The target was a DUF4258 domain-containing protein from Gammaproteobacteria: MRPDCSSVIFSGHAVTRMFERSITKEEVMKAVALGEVIRFYPDDRPHPSYLMLWKGQGRVLHVVLARDEGTGACYIITVYQPSLEIWDSDYRNRRK

The starting antibody Fv, with its heavy chain (HC) and light chain (LC) each numbered sequentially, was: VH: QVQLVQSGAEVKKPGSSVKVSCKASGYDFIYYLHHWVRQAPGQGLEWIGVIDPYRDKTAYNQKFKGRATITADKSTSTAYMELSSLRSEDTAVYYCARTEDPWDEDVNNNLVWGQGTLVTVSS VL: QIQLTQSPSSLSASVGDRVTITCSASSSVLFMYWYQQKPGKAPKAWIYKTSNLASGVPSRFSGSGSGTDYTLTISSLQPEDFATYYCQQKDGYTLTFGGGTKVEIK

Here is the predicted structure of the unmutated complex.
């Protein structure tokens, strides 16, 4: 259910997105450690993936990560601030 | 710079197959969807299908199921589309196009297009 | 599957005219995307997320809409705007294109 990350690895793609969006590594680490899993994709390859929701200090993040079940390493795929144009007011479900 | 370079034009006989390549550069290939779209002479754009190289998943327009096969080679950042059992109505320019990250709703979702590959099927 | 209907299929207009192209979706979509295609060339990204101009697109172009109804507007048509314009939406892995609107200069 919750990804049990023994290590956290940032993809180059994720780093690019964090820079574009002024999202810090510290914020992402908090989201991984303290965030809520709002989606789990057990059949995703190469590893199962998770959508994490974190709310803190006037900021809302969605973090997409994949967890290598063999090593426990979590790979950050992307990070964004979810838009209320797309998501409902609690940022857990898309608007209909 | 982001670039998609497709293989050259092909002339084929009915009943044969064609495989078109699309070499990507200037971005991290596996984090983007790669679509195939065709355009018959004087006609509009028709979606064929897509590959997600990260998840190793494909999806197809029902019209092309059973005839189209989309693959990718991650090591060369190249997508492929093979169309079998060719007919004269398959004569078209075939484009590859990439979209944004499928997990990220805040990126630019425009397609970036290859130059197109003319496939001519004549009896 | 979501269907996109563009209107009109073609139009002729004079330099300086205001041109409006519509795209109607069979069910609600979040964003509409627009492409310009000139004869013999691949389509080019023109408008993304309904109203944002792609890089290098002149400010005379604009996009608007929500739900099922979207428009592309050229405020003052120029000779280089002669092209076919396509709307497009994305639903998961699936793309849908409108039928295109050919803009011809009188």
């Amino acid at each position: 259910m919750r990804p049990d990350c023994s290590s956290v690895i940032f993809s180059g793609h994720a780093v690019t997105r964090m820079f574009e969006r002024s999202i810090t590594k510290e914020e992402v680490m908090k989201a991984v450690a303290l965030g809520e899993v709002i989606r789990f994709y057990p059949d995703d390859r190469p590893h199962p993936s998770y959508l994490m929701l974190w709310k803190g200090q006037g900021r809302v993040l969605h973090v997409v990560l994949a967890r290598d079940e063999g090593t426990g390493a979590c790979y950050i795929i992307t990070v964004y601030q979810p838009s209320l144009e797309i998501w409902d007011s609690d940022y857990r479900n898309r608007r209909k | 710079q982001v670039q998609l370079v497709q293989s050259g034009a092909e002339v084929k006989k009915p009943g044969s197959s064609v495989k078109v390549s699309c070499k990507a550069s200037g971005y991290d290939f596996i984090y983007y969807l790669h679509h195939w779209v065709r355009q018959a002479p004087g006609q509009g754009l028709e979606w064929i299908g897509v590959i997600d190289p990260y998840r190793d998943k494909t999806a197809y327009n029902q019209k092309f199921k059973g005839r189209a096969t989309i693959t990718a080679d991650k090591s060369t950042s190249t997508a492929y589309m093979e169309l079998s059992s060719l007919r004269s109505e398959d004569t078209a320019v075939y484009y590859c196009a990439r979209t944004e990250d499928p997990w990220d709703e805040d990126v630019n979702n425009n397609l970036v297009w290859g130059q197109g590959t003319l496939v001519t099927v004549s009896s | 599957q979501i269907q996109l209907t563009q209107s009109p299929s073609s139009l002729s207009a004079s330099v300086g005219d205001r041109v409006t192209i519509t795209c109607s979706a069979s069910s609600s979509v979040l964003f509409m995307y627009w492409y310009q295609q000139k004869p013999g060339k691949a389509p080019k990204a023109w408008i993304y997320k309904t109203s944002n101009l792609a890089s290098g697109v002149p400010s005379r172009f604009s996009g608007s809409g929500s739900g099922t109804d979207y428009t592309l507007t050229i405020s003052s048509l120029q000779p280089e705007d002669f092209a076919t314009y396509y709307c497009q939406q994305k639903d998961g892995y699936t793309l849908t294109f409108g039928g295109g609107t050919k803009v011809e200069i009188k």

All structures and binding outcomes here came from computational predictions of the complex, not from measurements.

## Design 1

HC p.Tyr32His + HC p.Glu105Leu + LC p.Leu30Ile was predicted to impair binding severely. In the starting design, HC Tyr32 in CDR-H1 rested against target His13. HC Glu105 in CDR-H3 formed a salt bridge with target Arg94 and, like LC Leu30 in CDR-L1, touched target Ile86. The variant could not be placed reliably, so its contacts offered no explanation. The starting design remained the current lead.

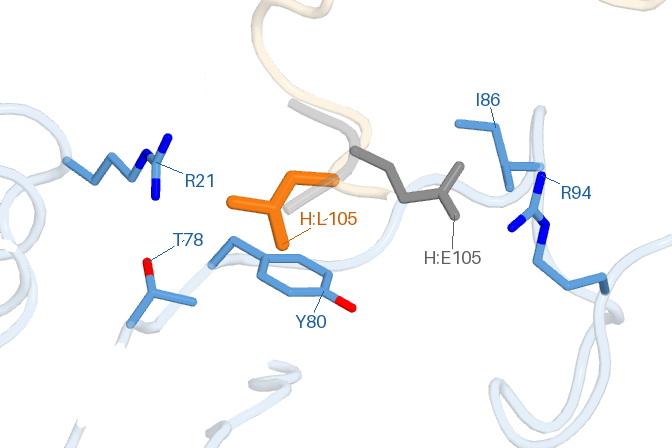
HC p.Glu105Leu, with the old side chain in gray, the new one in orange, and target residues including Tyr80, Ile86 and Arg94 in blue. Dashes in these pictures mark polar contacts in a single prediction; the text goes by what most predictions agree on, which may be fewer bonds.

## Design 2

With HC p.Tyr31Ser + HC p.Arg55Lys, the antibody was far less likely to bind, by the model. HC Tyr31 in CDR-H1 had covered target His13 and Ile77, while HC Arg55 in CDR-H2 had paired with target Asp44. Serine lacks the ring, and lysine keeps the charge without arginine's flat hydrogen-bonding group. Either loss could have mattered, but no dependable complex emerged.

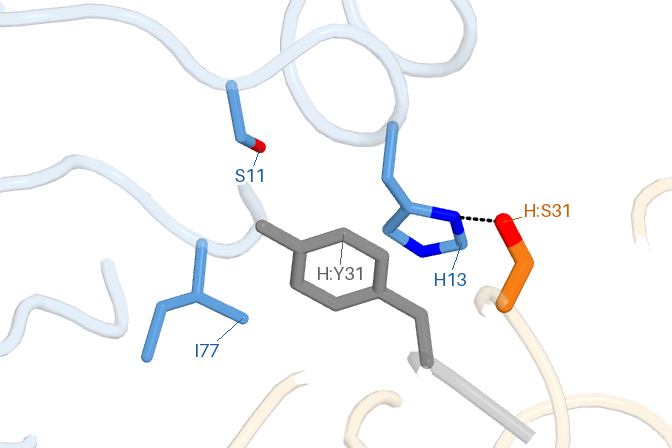
HC p.Tyr31Ser beside target Ser11, His13 and Ile77.

## Design 3

HC p.Tyr31Ser + HC p.Glu105Met + HC p.Asp106Phe sharply impaired predicted binding. Besides removing the HC Tyr31 ring, it neutralized neighboring CDR-H3 acids: HC Glu105, the partner of target Arg94, and HC Asp106, which had only grazed target Arg21, Tyr80 and Gln81. The new binding geometry was uncertain, and no single edit could be blamed.

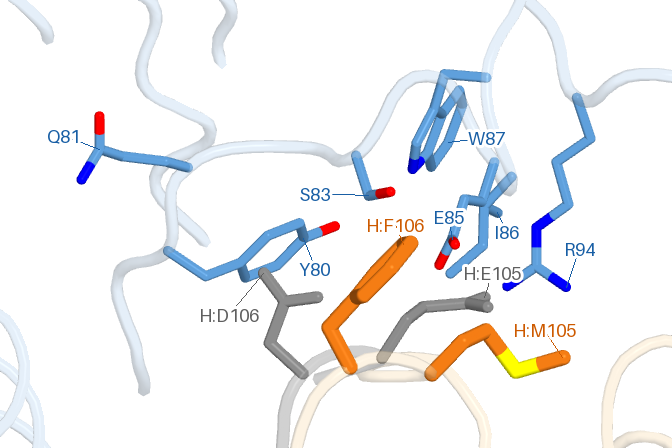
HC p.Asp106Phe + HC p.Glu105Met, overlaid on the earlier pose near target Tyr80, Gln81, Ile86 and Arg94.

## Design 4

The model rated HC p.Asp104Glu + HC p.Glu105Ser less likely to bind than the current lead. The longer HC Glu104 in CDR-H3 preserved the salt bridges to target Arg17 and Arg21 and the hydrogen bond to target Thr78, and added packing against target Thr78 and Tyr80. HC Ser105, however, gave up target Ile86 and scarcely reached target Arg94. Those losses may have outweighed the added packing.

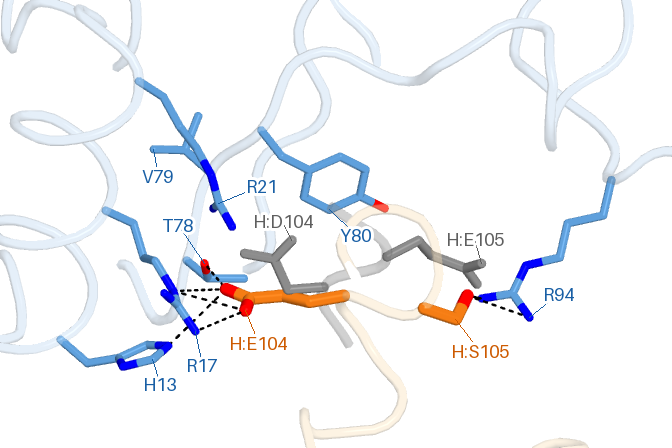
HC p.Asp104Glu + HC p.Glu105Ser among target Arg17, Arg21, Thr78, Tyr80 and Arg94.

## Design 5

HC p.Asp104Glu + HC p.Glu105Phe was also predicted to impair binding. HC Glu104 again held its polar contacts, while HC Phe105 lay against target Ile86 and Arg94 without a salt bridge. Restoring bulk was therefore not enough. The lost charge pair or the longer acid at HC 104 could have been responsible, since both were shared with design 4.

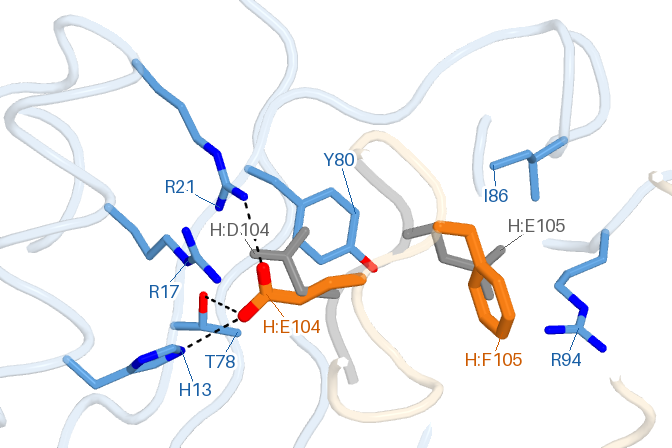
HC p.Asp104Glu + HC p.Glu105Phe with target Arg17, Arg21, Thr78, Ile86 and Arg94.

## Design 6

HC p.Tyr31His + LC p.Leu30Val made binding much less likely, by the model. Each edit shrank a packing residue, the first facing target His13 and Ile77 and the second facing target Ile86. No trustworthy pose was found, so poorer coverage of those surfaces was only a plausible reason.

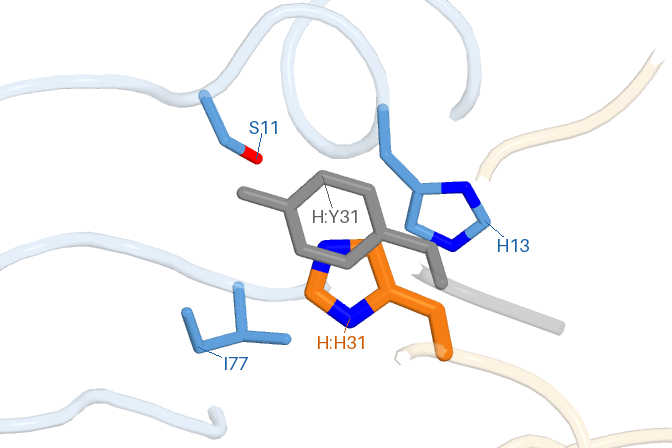
HC p.Tyr31His near target Ser11, His13 and Ile77.

## Design 7

For HC p.Asp101Ser + LC p.Phe31Tyr, the prediction was impaired binding. HC Ser101 in CDR-H3 lost the aspartate's hydrogen bond to target His13. In CDR-L1, LC Tyr31 exchanged packing against target Ile86 for a hydrogen bond to target Glu85. A salt bridge also appeared between HC Glu100 and target Arg17, but the new polar contacts apparently did not repay the losses.

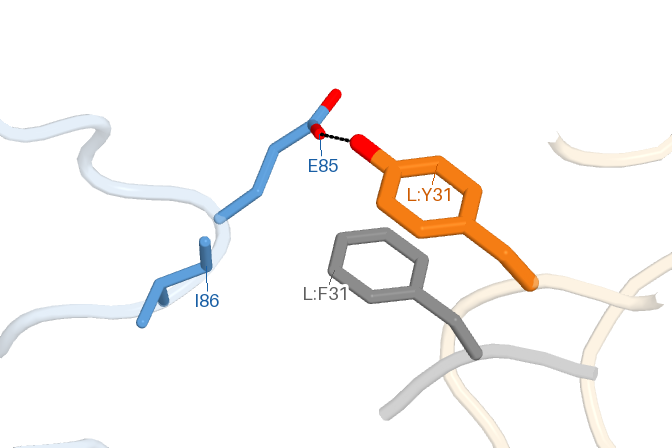
LC p.Phe31Tyr beside target Glu85 and Ile86.

## Design 8

HC p.Trp103Arg + HC p.Glu105Leu was predicted to improve binding and became the current lead. HC Trp103 in CDR-H3 had sat against target Val64 and Ile77. Arginine instead lay along target Tyr41 and Val64 and formed a salt bridge with target Asp44, which suggested a good match for a nonpolar patch with an acidic edge. HC Leu105 traded the glutamate's salt bridge and target Ile86 contact for packing against target Trp87 and Arg94.

Elsewhere, HC Glu100 paired with target Arg17, LC Lys49 paired with target Glu85, and HC Arg55 met target Arg45, while HC Asp101 lost its hydrogen bond to target His13. Both edits were carried forward, and neither could be credited alone.

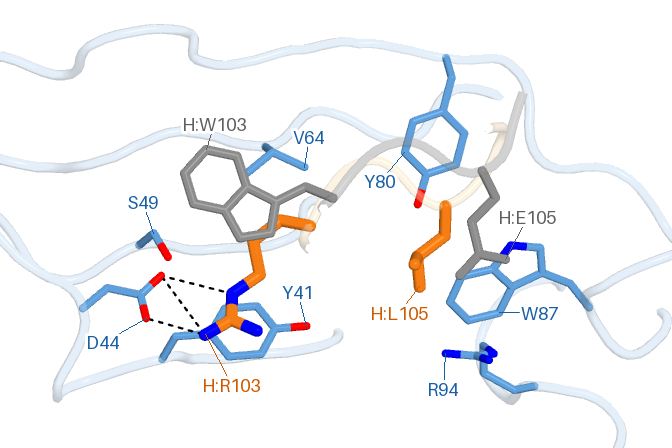
HC p.Trp103Arg + HC p.Glu105Leu among target Tyr41, Asp44, Val64, Trp87 and Arg94.

## Design 9

HC p.Tyr32Asn + HC p.Arg103Phe was far less likely to bind than the current lead, by the model. HC Tyr32 had been touching target His13 and hydrogen bonding to target Arg17, which the shorter asparagine might not reach. Phenylalanine could not reproduce the salt bridge from HC Arg103 to target Asp44. The model found no convincing arrangement in which to check these ideas.

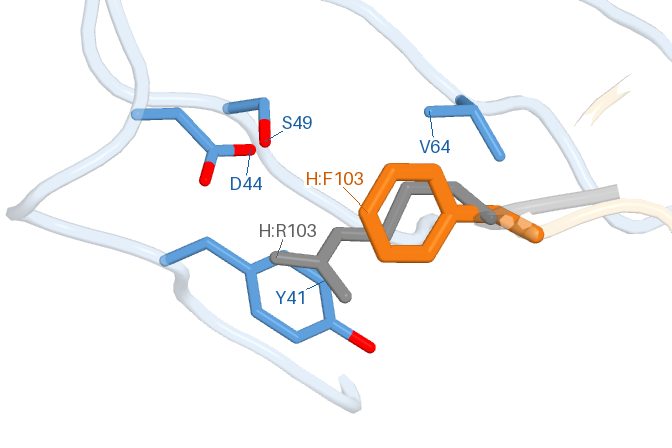
HC p.Arg103Phe near target Tyr41, Asp44, Ser49 and Val64.

## Design 10

HC p.Tyr31Ile + HC p.Tyr54Val was predicted to impair binding greatly. Both tyrosines had leaned on target Ile77, with HC Tyr31 also meeting target Ser11 and His13, and HC Tyr54 in CDR-H2 meeting target Pro46. The variant's placement was unreliable, but short, branched side chains may have been poor substitutes for broad rings, however hydrophobic they were.

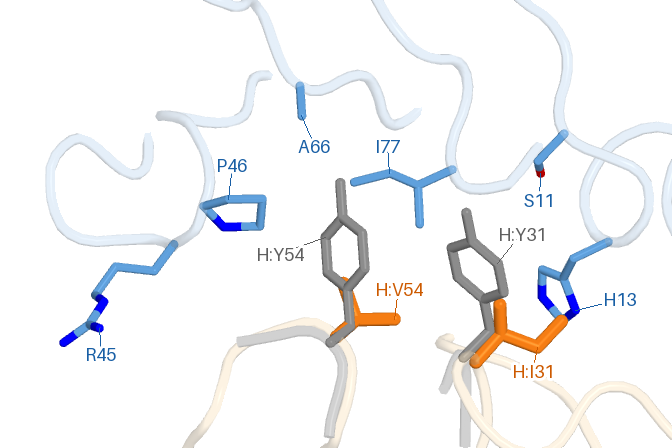
HC p.Tyr31Ile + HC p.Tyr54Val, superimposed on the earlier pose with target Ser11, His13, Pro46 and Ile77.

## Design 11

With HC p.Asp28Asn + HC p.Tyr54Phe + HC p.Asp56Tyr, modelled binding was heavily impaired. HC Asn28 in CDR-H1 lost a glancing contact with target His13, and HC Phe54 kept target Ile77 but let go of target Pro46. HC Tyr56 in CDR-H2 settled against target Arg45, which the aspartate had only brushed. These modest shifts did not readily explain so large a drop, though removing acids near an arginine-rich surface may have contributed.

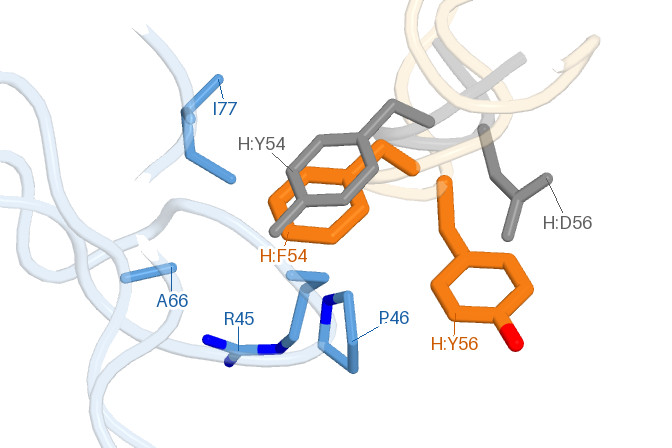
HC p.Tyr54Phe + HC p.Asp56Tyr beside target Arg45, Pro46, Ala66 and Ile77.

## Design 12

The model found HC p.Tyr31Ile + HC p.Tyr32Asn + HC p.Arg103Trp much less likely to bind. The edits removed the CDR-H1 rings at target His13 and the CDR-H3 charge facing target Asp44, and the pose was unresolved. Tryptophan at HC 103 had supported a defined complex at the start, which cast some suspicion on the tyrosine replacements.

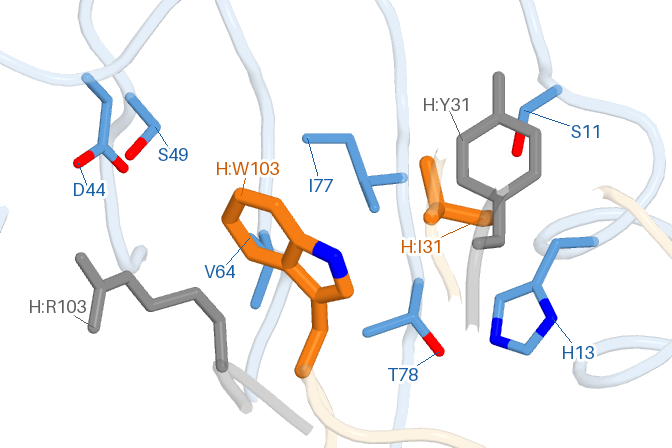
HC p.Arg103Trp + HC p.Tyr31Ile with target His13, Asp44, Val64 and Ile77.

## Design 13

HC p.Tyr31Ile + HC p.Tyr32Phe + HC p.Glu100Arg strongly impaired predicted binding. Alongside the CDR-H1 changes facing target His13, it reversed the charge of HC Glu100, a CDR-H3 salt-bridge partner of target Arg17. Repulsion was a reasonable guess, but there was no reliable structure, and every earlier design lacking HC Tyr31 had also fared very poorly.

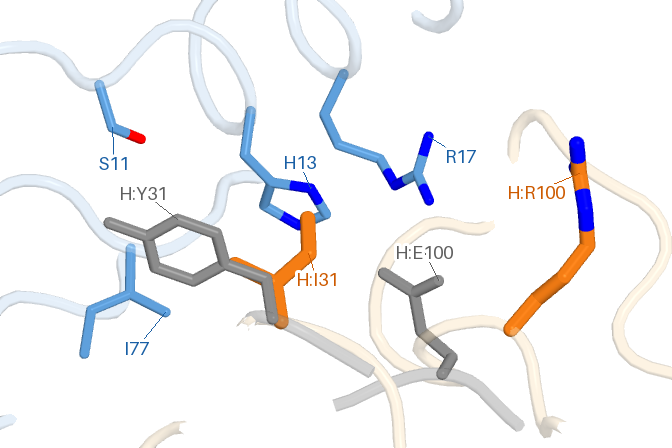
HC p.Tyr31Ile + HC p.Glu100Arg, placed on the earlier pose near target Ser11, His13, Arg17 and Ile77.

## Design 14

HC p.Tyr32His + HC p.Asp106Leu + LC p.Ser28Arg left the antibody less likely to bind, by the model. HC His32 only skimmed target His13 and Arg17, where tyrosine had packed and hydrogen bonded. HC Leu106 kept the aspartate's contact with target Tyr80, and LC Arg28 in CDR-L1 newly reached target Lys96, bringing like charges together. LC Lys49 also lost its salt bridge to target Glu85, so there were several possible costs.

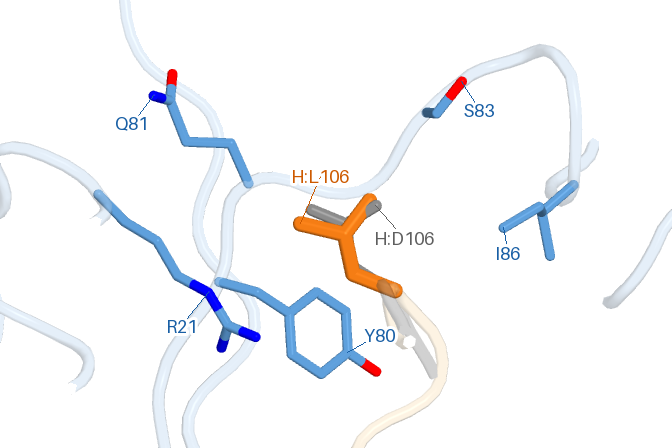
HC p.Asp106Leu near target Arg21, Tyr80, Gln81 and Ile86.

## Design 15

HC p.Ile30Thr + HC p.Asp106Gly + LC p.Leu30Ile improved predicted binding, and all three edits joined the current lead. Neither residue at HC 30 in CDR-H1 made a lasting target contact, and LC Ile30 touched target Ile86 as leucine had. HC Gly106 gave up packing against target Tyr80, leaving only faint contact there and with target Arg21. The contacts did not explain the gain, although glycine may have let CDR-H3 adopt a more comfortable backbone shape.

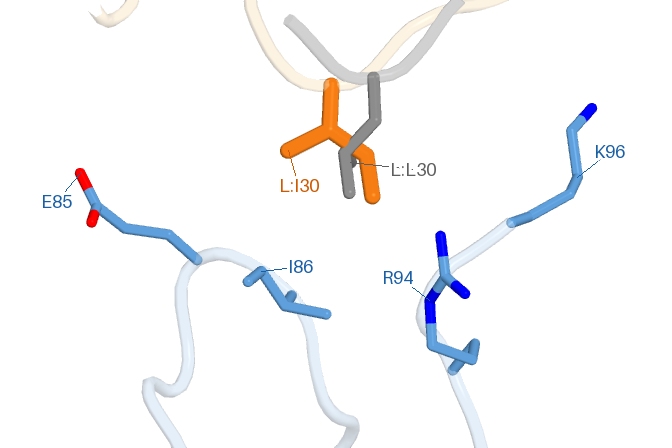
LC p.Leu30Ile beside target Glu85, Ile86, Arg94 and Lys96.

## Design 16

With HC p.Tyr32His + LC p.Asn52Lys, binding became more likely, by the model, and both edits were kept in the current lead. HC His32 lost the packing against target His13 but, unlike in design 14, held the hydrogen bond to target Arg17. LC 52 in CDR-L2 had no consistent target contact before or after. A longer-range electrostatic effect of lysine was conceivable, but no new contact accounted for the result.

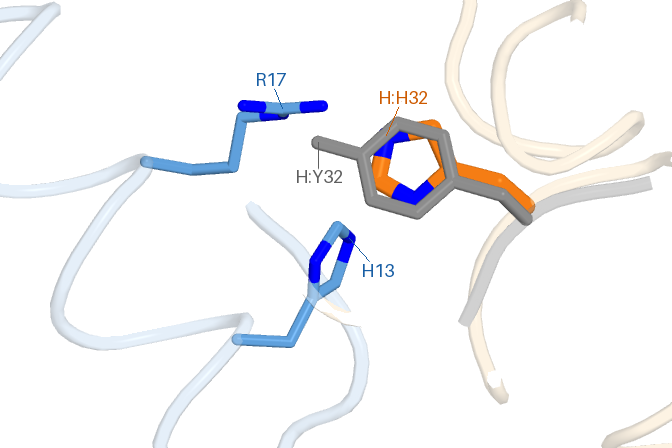
HC p.Tyr32His with target His13 and Arg17.

## Design 17

HC p.Asp28Asn + HC p.Asp101His was predicted to impair binding severely and was not kept. HC 28 still just grazed target His13, while HC His101 lost the aspartate's marginal contact with target Ile77. HC Arg55 gained packing against target Asp44, but HC Arg103 came away from target Val64. The acids may have mattered indirectly, through loop shape or overall charge.

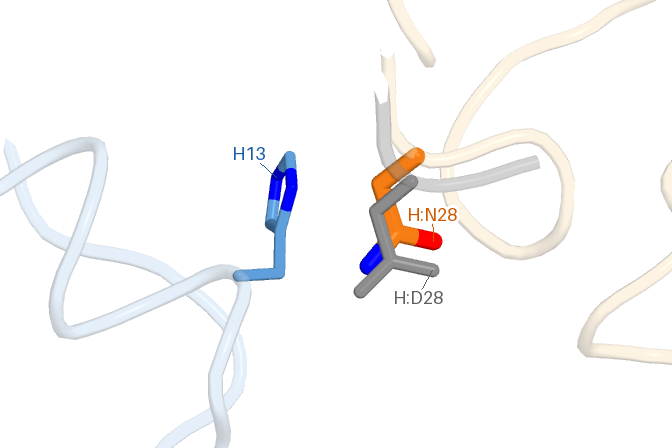
HC p.Asp28Asn beside target His13.

## What the predictions favored

Design 16 was the overall best, with a confidently modelled interface and far better predicted binding than the start. It carried HC p.Ile30Thr + HC p.Tyr32His + HC p.Trp103Arg + HC p.Glu105Leu + HC p.Asp106Gly + LC p.Leu30Ile + LC p.Asn52Lys. These included every edit from design 1, a reminder that the same edits could fare very differently in another background.

Its sequence was: VH: QVQLVQSGAEVKKPGSSVKVSCKASGYDFTYHLHHWVRQAPGQGLEWIGVIDPYRDKTAYNQKFKGRATITADKSTSTAYMELSSLRSEDTAVYYCARTEDPRDLGVNNNLVWGQGTLVTVSS VL: QIQLTQSPSSLSASVGDRVTITCSASSSVIFMYWYQQKPGKAPKAWIYKTSKLASGVPSRFSGSGSGTDYTLTISSLQPEDFATYYCQQKDGYTLTFGGGTKVEIK

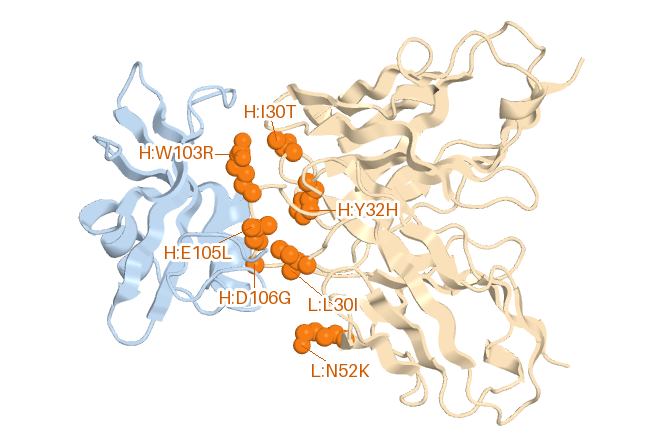
The whole final complex, with the target in pale blue, the binder in pale orange, and side chains that differ from the start as orange spheres.

In CDR-H3, the predictions favored a long, positive side chain at HC 103 to span target Tyr41, Val64 and Asp44. Next to it, they favored aspartate at HC 104 for target Arg17, Arg21 and Thr78, and leucine at HC 105 against target Tyr80, Ile86, Trp87 and Arg94. HC 106 needed no side chain.

Around that loop, they favored tyrosines at HC 31 and HC 54 over target His13, Pro46 and Ile77, and a residue at HC 32 able to hydrogen bond with target Arg17. Hydrophobic LC Ile30 and LC Phe31 covered target Ile86, while positive HC Arg55 and LC Lys49 paired with target Asp44 and Glu85, respectively.

Because edits always came in groups, the cautions were provisional. The most consistent was against replacing HC Tyr31, which always coincided with the loss of a reliable pose. The predictions also disfavored designs that replaced HC Tyr54, lengthened HC Asp104, put bulky hydrophobic residues at HC 106, or removed the acids at HC 28, 56, 100 or 101.